The target is a DUF721 domain-containing protein from Ignavibacteriota.

Target sequence: MLNKEYKSISEIIKDSAELNVIKQTADEYGVVNRFEEIFPELSKVAKPEKIESGFLTVKVENSVWRSELLYQKENLINKINSFFNKKIVTNIKFK

Starting nanobody, numbered sequentially along the chain: DVQLQASGGGSVQAGGSLRLSCVASQNNVNFGLVGWYRQVPGSQRERVALIFISLKNYAGSVEGRFTISRDNAKNSIYLQMNNLKPEDSAVYYCRALSTKEYWGQGTQVTVSS

Co-folded model of the target and the binder:
Amino acid sequence: MLNKEYKSISEIIKDSAELNVIKQTADEYGVVNRFEEIFPELSKVAKPEKIESGFLTVKVENSVWRSELLYQKENLINKINSFFNKKIVTNIKFK
Amino acid sequence: DVQLQASGGGSVQAGGSLRLSCVASQNNVNFGLVGWYRQVPGSQRERVALIFISLKNYAGSVEGRFTISRDNAKNSIYLQMNNLKPEDSAVYYCRALSTKEYWGQGTQVTVSS
Repeated sequence: MLNKEYKSISEIIKDSAELNVIKQTADEYGVVNRFEEIFPELSKVAKPEKIESGFLTVKVENSVWRSELLYQKENLINKINSFFNKKIVTNIKFK
Repeated sequence: DVQLQASGGGSVQAGGSLRLSCVASQNNVNFGLVGWYRQVPGSQRERVALIFISLKNYAGSVEGRFTISRDNAKNSIYLQMNNLKPEDSAVYYCRALSTKEYWGQGTQVTVSS
């Protein structure tokens, strides 16, 4: 019989799930906060607003830049994820 | 306001080389995208090569023969064109994108067989 200091399987799963949410939130916050560091060239034309479950929203008021960034979407995603050495962003919306 | 001046065009035999240059009138503009485009009369302008941030991209028809480069100290964008073919004949335009879009006036490239 296991003593009470031994965590149950359900407690381990719950603790792991809570830790994963904290990690995801920190990773996603890092994308927004460090966007200008990743893309200093875009600092005046593209502003990250939020990221939710891997979906990054970026405000781009210039229509020429919006078209070019849309064309380059996969390259942007790859550069962000390479910067953090993990898959954080799965898609980008340009508004 | 920024102006782009393209140069380096001319006539060359097939298999030859040319180097195009594009100079920006000011150095205080951070261009996130620079590139070269070309146009023959009666056709739409086509993308030849670009630098987006640090990434270079080429049209399939010129890959391995053309090299785009950038010298920020000289406010210049270059297109090295090797192993030129008659179908490369066109007016070549440089483009730069910051908060605004800028185009050069064009430089003629003519490749004879």

Every structure and every effect on binding described here comes from computation, not experiment.

The first step puts serine in place of the binder's Val29, a CDR1 residue with no lasting target contact. The predicted effect on binding is neutral, and the baseline stays. Serine also makes no stable contact, which probably explains the indifference.

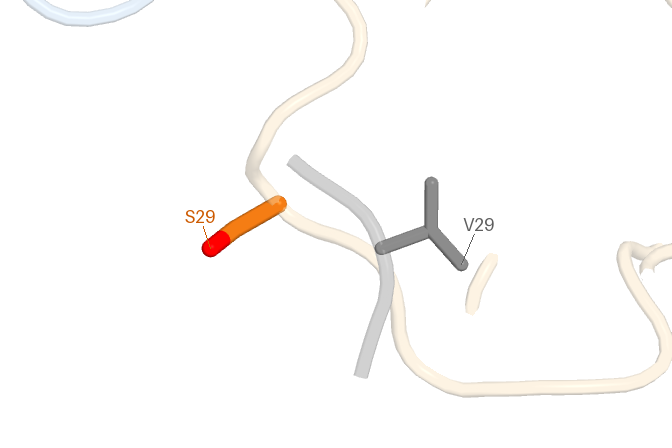
Serine in place of Val29, old binder overlaid on the new pose, with no target residue near enough to draw; close-ups show old side chains gray, new ones orange and target residues blue. The close-ups each come from a single predicted structure, whose polar contacts are dashed; the text counts only contacts that most of the models share.

Glycine replaces Phe52 and threonine replaces Ile53 in CDR2, while glycine replaces Glu101 in CDR3. Phe52 rests against target Leu69, Gln72 and Leu76, Ile53 against Phe39, Glu41 and Leu42, and Glu101 grazes Val64. Relative to the baseline, predicted binding deteriorates, and the variant is dropped. The binder sits differently: Thr53 meets target Tyr71 and makes a backbone hydrogen bond to Glu68, while Gly52 only brushes Glu68 and Gly101 Lys79. Losing nonpolar bulk plausibly unseats CDR2.

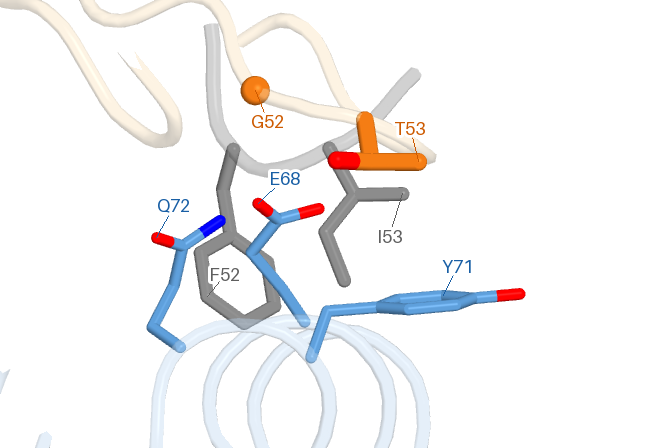
Thr53 and Gly52 with target Glu68, Tyr71 and Gln72, old binder overlaid on the new pose.

Aspartate goes in place of Asn30, and histidines in place of Gly32 and Leu97. Asn30 lies against target Glu41, Gly32 skims Glu41 and Trp65, and Leu97 nestles against Val64, Trp65 and Glu68. The forecast is strongly unfavorable, and the baseline stands. No reliable binding arrangement emerges, so contacts cannot identify the cause.

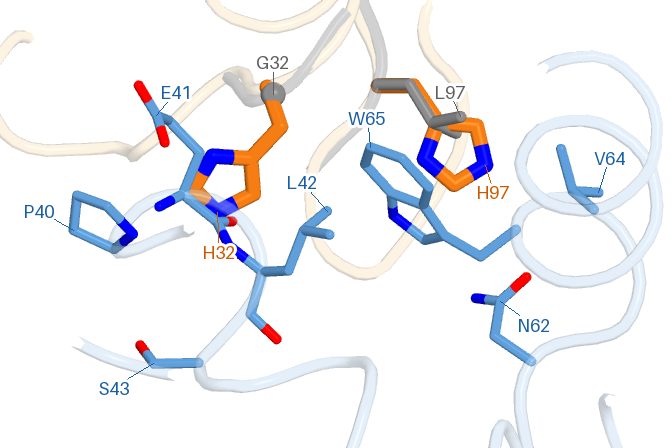
His97 and His32 near target Glu41, Val64 and Trp65, overlaid on the earlier design's pose.

The next variant has leucine in place of Phe52, aspartate in place of Ser98 and tyrosine in place of Glu101. Besides Phe52's packing and Glu101's light touch, this involves Ser98's backbone hydrogen bond to target Trp65. The variant is predicted to perform far worse than the baseline and is discarded. Its placement is uncertain, and the mutations' effects cannot be separated here.

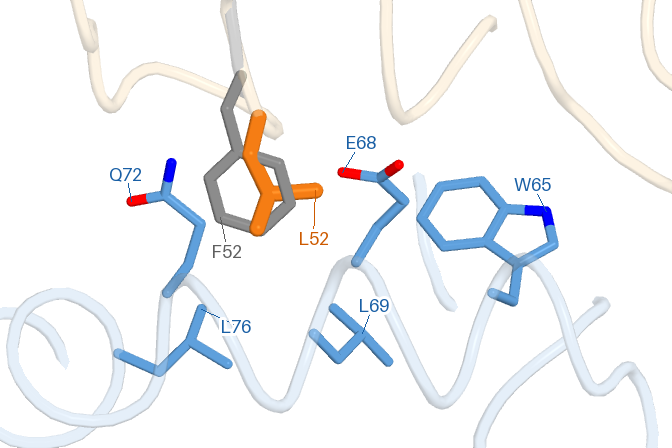
Leucine in place of Phe52, with target Trp65, Leu69, Gln72 and Leu76.

Phenylalanine replaces Leu33, serine replaces Phe52 and glycine replaces Leu55. Leu33 leans on target Glu68 and Leu55 on Asn75, flanking the helical surface that Phe52 covers. The computed outcome is a steep decline, so none is kept. The complex cannot be modelled with confidence, though trimming the CDR2 side chains would be expected to reduce buried surface.

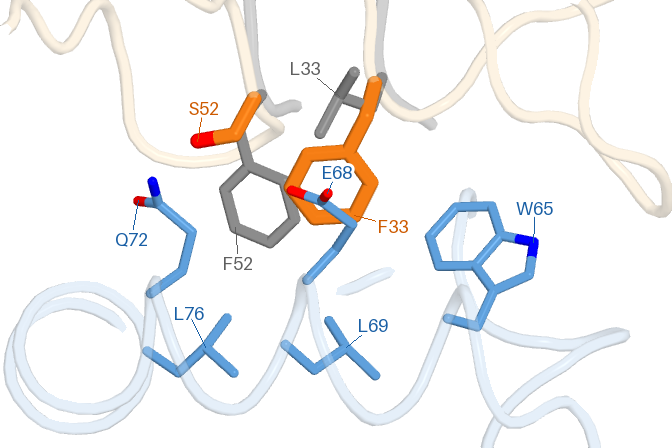
Phe33 and Ser52 with target Trp65, Glu68, Leu69 and Leu76.

Aspartate takes the place of Asn30, leucine of Ile53 and aspartate of Ser54. Asn30 and Ile53 both touch target Glu41, and Ser54 just reaches Lys79. Predicted binding stays put, as does the baseline. Asp30 has no steady partner, Leu53 retains target Phe39 and Glu41 but not Leu42, and Asp54 only grazes Lys79. The contacts given up appear dispensable.

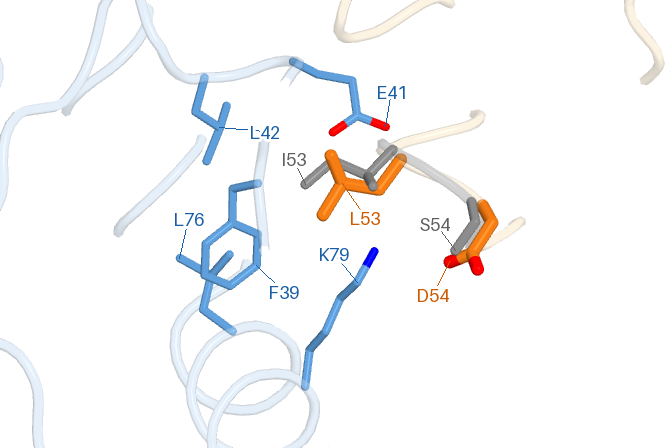
Leu53 and Asp54 with target Phe39, Glu41, Leu42 and Lys79.

Isoleucine replaces Leu33, beside target Glu68, and leucines replace Phe52, on the Leu69 patch, and Thr99, whose backbone hydrogen-bonds to Asn62. The computed call is strongly unfavorable, and the set is dropped. No dependable pose results. Even exchanges among nonpolar residues alter shape, which may matter here.

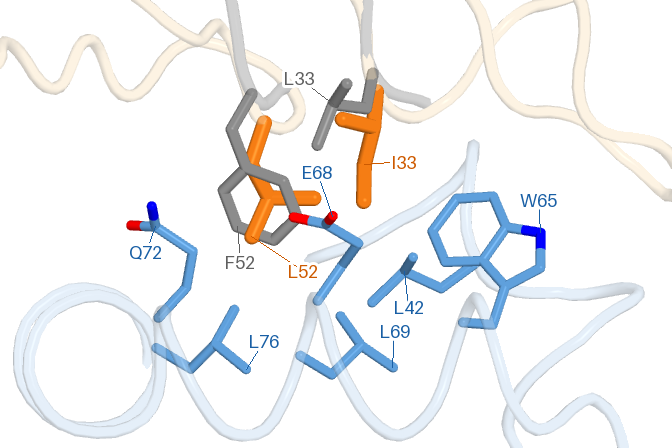
Leu52 and Ile33 with target Trp65, Glu68, Leu69 and Leu76.

Arginine alone goes in place of Phe52, the ring against target Leu69, Gln72 and Leu76. Modelled binding deteriorates sharply, and phenylalanine stays. The new contacts are uncertain, but a flexible, charged side chain is probably a poor partner for leucines, since burying it costs hydration without a compensating charge.

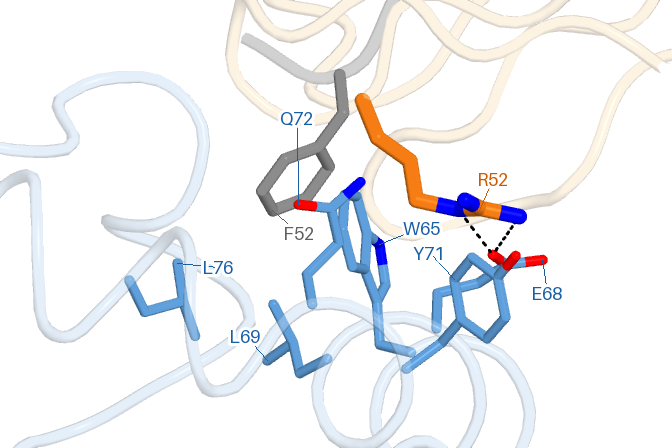
Arginine in place of Phe52, with target Leu69, Gln72 and Leu76.

Leucine replaces Gly32, glutamine replaces Leu97 and glutamate replaces Thr99. The originals line the surface around target Trp65, with Leu97 also on Val64 and Thr99 bonded to Asn62. The prediction is unfavorable, and the baseline holds. Without a trustworthy pose, crowding at position 32 and added polarity at 97 are only possible explanations.

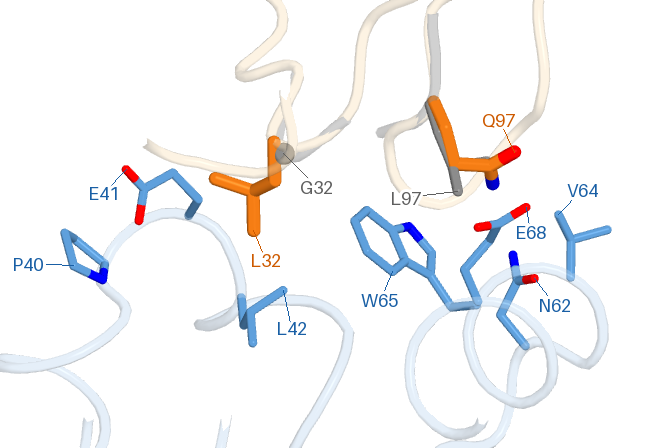
Gln97 and Leu32 near target Glu41, Val64 and Trp65, overlaid on the earlier design's pose.

Glutamine goes in place of Asn57, a CDR2 residue without a steady partner on the target. This variant is predicted to perform better and becomes the baseline. Gln57 hydrogen-bonds to target Gln72. Its extra methylene apparently brings the same amide chemistry within reach of the helix.

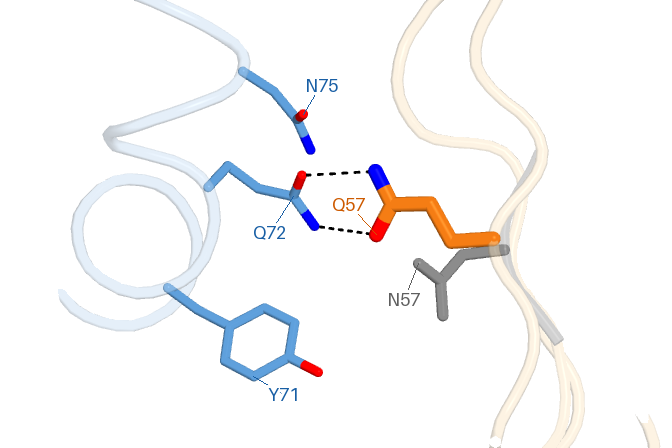
Glutamine in place of Asn57, with target Tyr71, Gln72 and Asn75.

Leucine is now tried alone in place of Ile53, which contacts target Phe39, Glu41 and Leu42. The computed outcome is essentially no change, and isoleucine is retained. Leucine touches the same residues, suggesting that this patch accepts either branching pattern in a nonpolar side chain of this size.

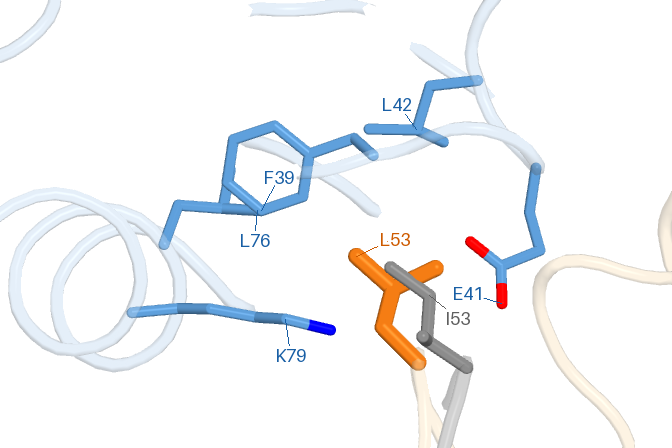
Leucine in place of Ile53, with target Phe39, Glu41 and Leu42.

Leucine alone replaces Phe52, which in this baseline touches target Trp65 as well as Leu69, Gln72 and Leu76. Predicted binding goes down steeply, and the mutation is rejected. Leu52 keeps the other partners but loses Leu76. Binder Leu33 gains contact with target Trp65, and Ser54 a hydrogen bond to Lys79, without making up the loss. Hydrophobicity alone seems insufficient: the ring's breadth and reach probably matter, and leucine may explain much of the decline in the earlier combinations containing Leu52.

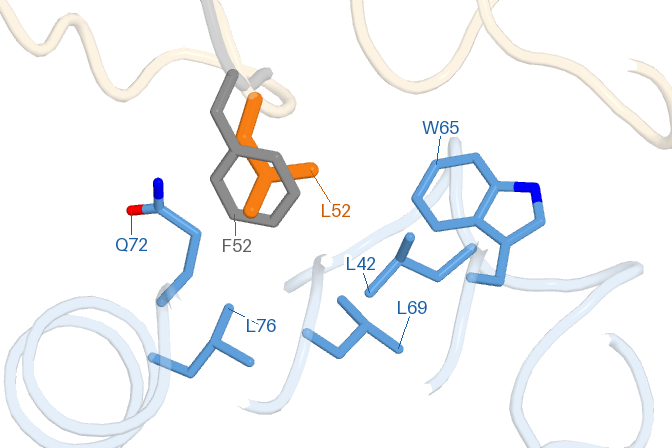
Leucine in place of Phe52, with target Trp65, Leu69, Gln72 and Leu76.

Arginine replaces Leu33, tyrosine replaces Leu97 and alanine replaces Ser98. Both leucines contact target Glu68, while Leu97 and Ser98 engage Trp65. The modelled effect is strongly unfavorable, leaving the baseline in place. No convincing complex forms. Binder Arg47 and Arg95 form salt bridges with Glu68 in the starting design, so another arginine may be surplus, although the larger tyrosine could equally be responsible.

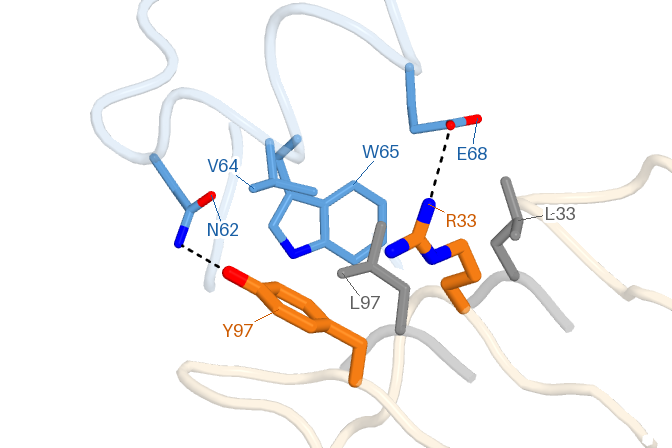
Tyr97 and Arg33 with target Val64, Trp65 and Glu68.

Aspartate replaces Asn30, and leucines replace Ile53 and Lys56. Asn30 now only skims target Glu41, Ile53 covers the Phe39 patch, and Lys56 has no lasting contact. Predicted binding persists at about the same level, and the baseline is unchanged. Asp30 still skims Glu41, Leu56 finds no partner, and Leu53 keeps the packing while adding a backbone hydrogen bond to target Lys79. An extra bond evidently need not bring a net gain.

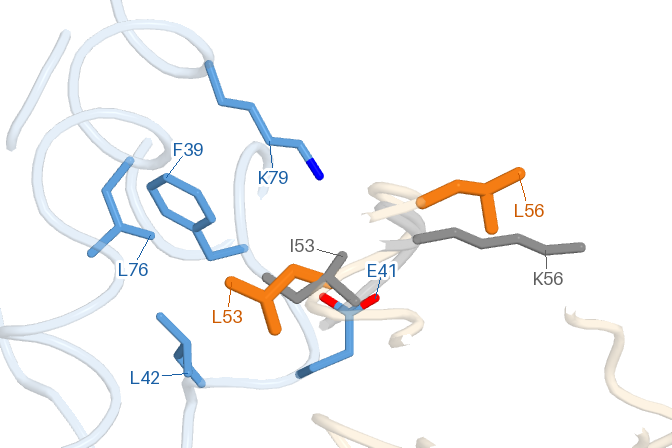
Leu53 and Leu56 with target Phe39, Glu41, Leu42 and Lys79.

Proline goes in place of Gly32, which makes only glancing contact with target Glu41 and Trp65. The prediction is favorable, and proline joins the baseline. Pro32 fits against both residues, and binder Phe52 gains contact with target Leu42. The compact ring probably fills a small gap and may steady CDR1. The larger histidine and leucine fared poorly here, though only alongside other mutations.

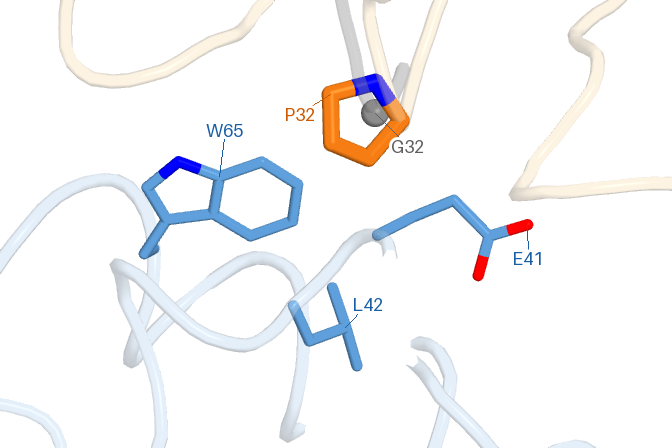
Proline in place of Gly32, with target Glu41, Leu42 and Trp65.

Glycine replaces Leu50, and aspartates replace Ser54 and Glu101. Leu50 grazes target Gln72, Ser54 currently has no stable partner, and Glu101 brushes Val64. The variant is predicted to outperform the baseline, and all three mutations carry forward. Gly50 makes no steady contact, Asp54 forms a salt bridge with target Lys79, and Asp101 settles against Val64. The charge pair is an attractive explanation, but it is not isolated, and Asp54 neither formed it nor brought a net gain in its earlier combination.

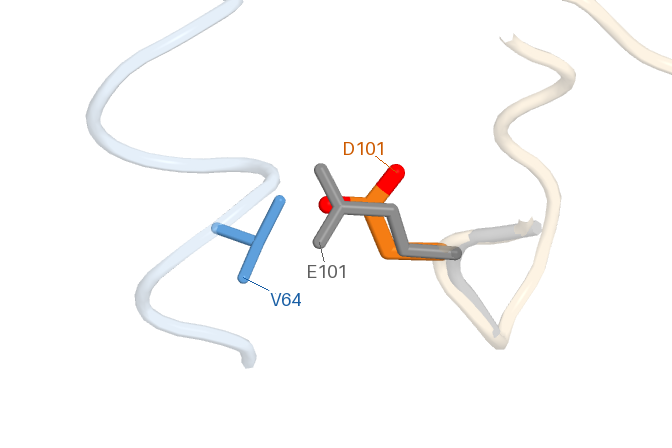
Aspartate in place of Glu101, with target Val64.

Proline goes in place of Asp101, which lies against target Val64. The computed outcome is a decline, so aspartate stays. Proline still touches Val64, and the contacts do not explain the loss. Its backbone restriction may suit CDR3 poorly.

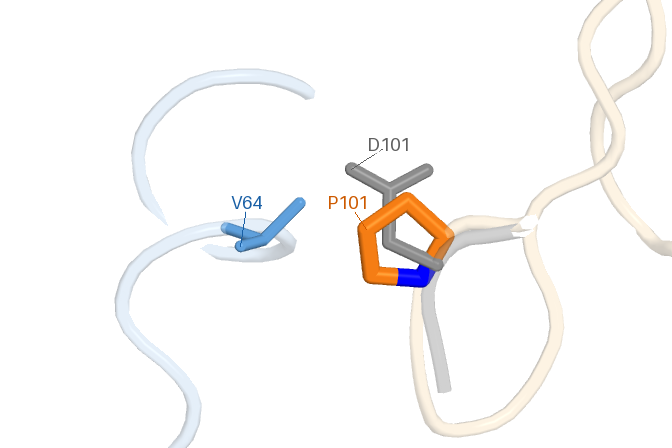
Proline in place of Asp101, with target Val64.

Threonine replaces Leu33, glycine replaces Asp54 and valine replaces Thr99. Leu33 contacts target Glu68, Asp54 pairs with Lys79, and Thr99 touches Lys44 while bonding to Asn62. Predicted binding goes down, and the variant is set aside. Thr33 meets target Trp65 instead, the Lys79 salt bridge disappears, and Val99 keeps the backbone bond but loses Lys44. Binder Phe52 also loses Leu42 and Trp65. Any of these losses could contribute.

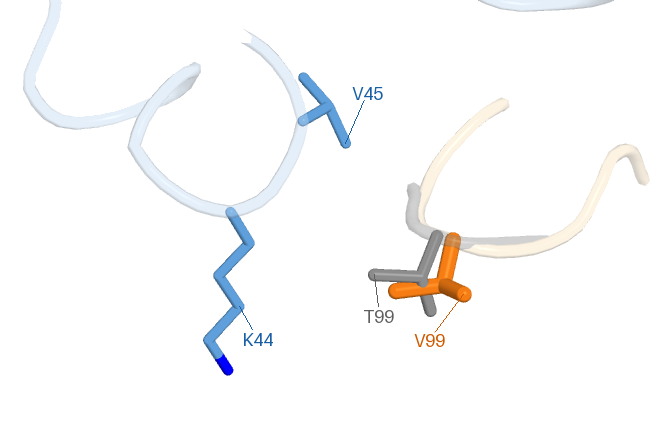
Valine in place of Thr99, with target Lys44 and Val45.

The best design carries Pro32, Gly50, Asp54, Gln57 and Asp101. It has a confidently modelled interface and is predicted to bind far better than the starting nanobody.

Final sequence: DVQLQASGGGSVQAGGSLRLSCVASQNNVNFPLVGWYRQVPGSQRERVAGIFIDLKQYAGSVEGRFTISRDNAKNSIYLQMNNLKPEDSAVYYCRALSTKDYWGQGTQVTVSS

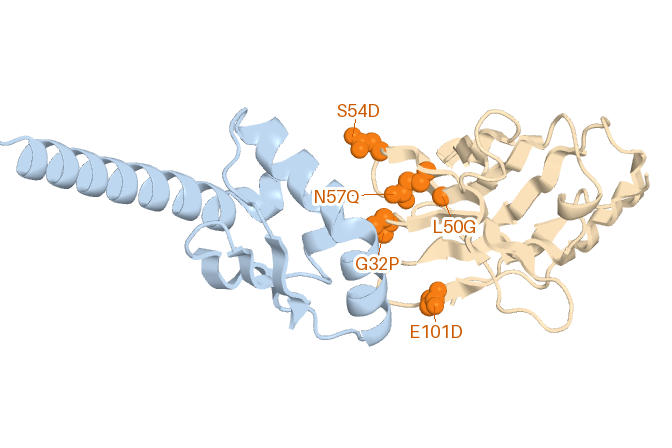
The whole final complex, target pale blue and binder pale orange, with side chains that differ from the start as orange spheres.

The predictions favor a binder built around Phe52, whose ring spans target Leu42, Trp65, Leu69, Gln72 and Leu76. Beside it, isoleucine or leucine at 53 covers the target's Phe39 patch, and a compact proline at 32 meets Glu41 and Trp65. Leucines at binder positions 33, 55 and 97 complete the packing, although none was varied alone.

Polar contacts surround this core. Binder Arg47 and Arg95, never mutated, pair with target Glu68, and the backbone at 98 and 99 bonds to Trp65 and Asn62. The predictions favor glutamine at 57 to reach target Gln72 and, as a group, Gly50, Asp54 opposite Lys79 and Asp101 against Val64. Binder positions 29, 30 and 56 appear tolerant of the changes tried. The predictions argue against smaller or charged residues at 52 and proline at 101, and, less specifically, against combinations that disturb Leu33 or Leu97.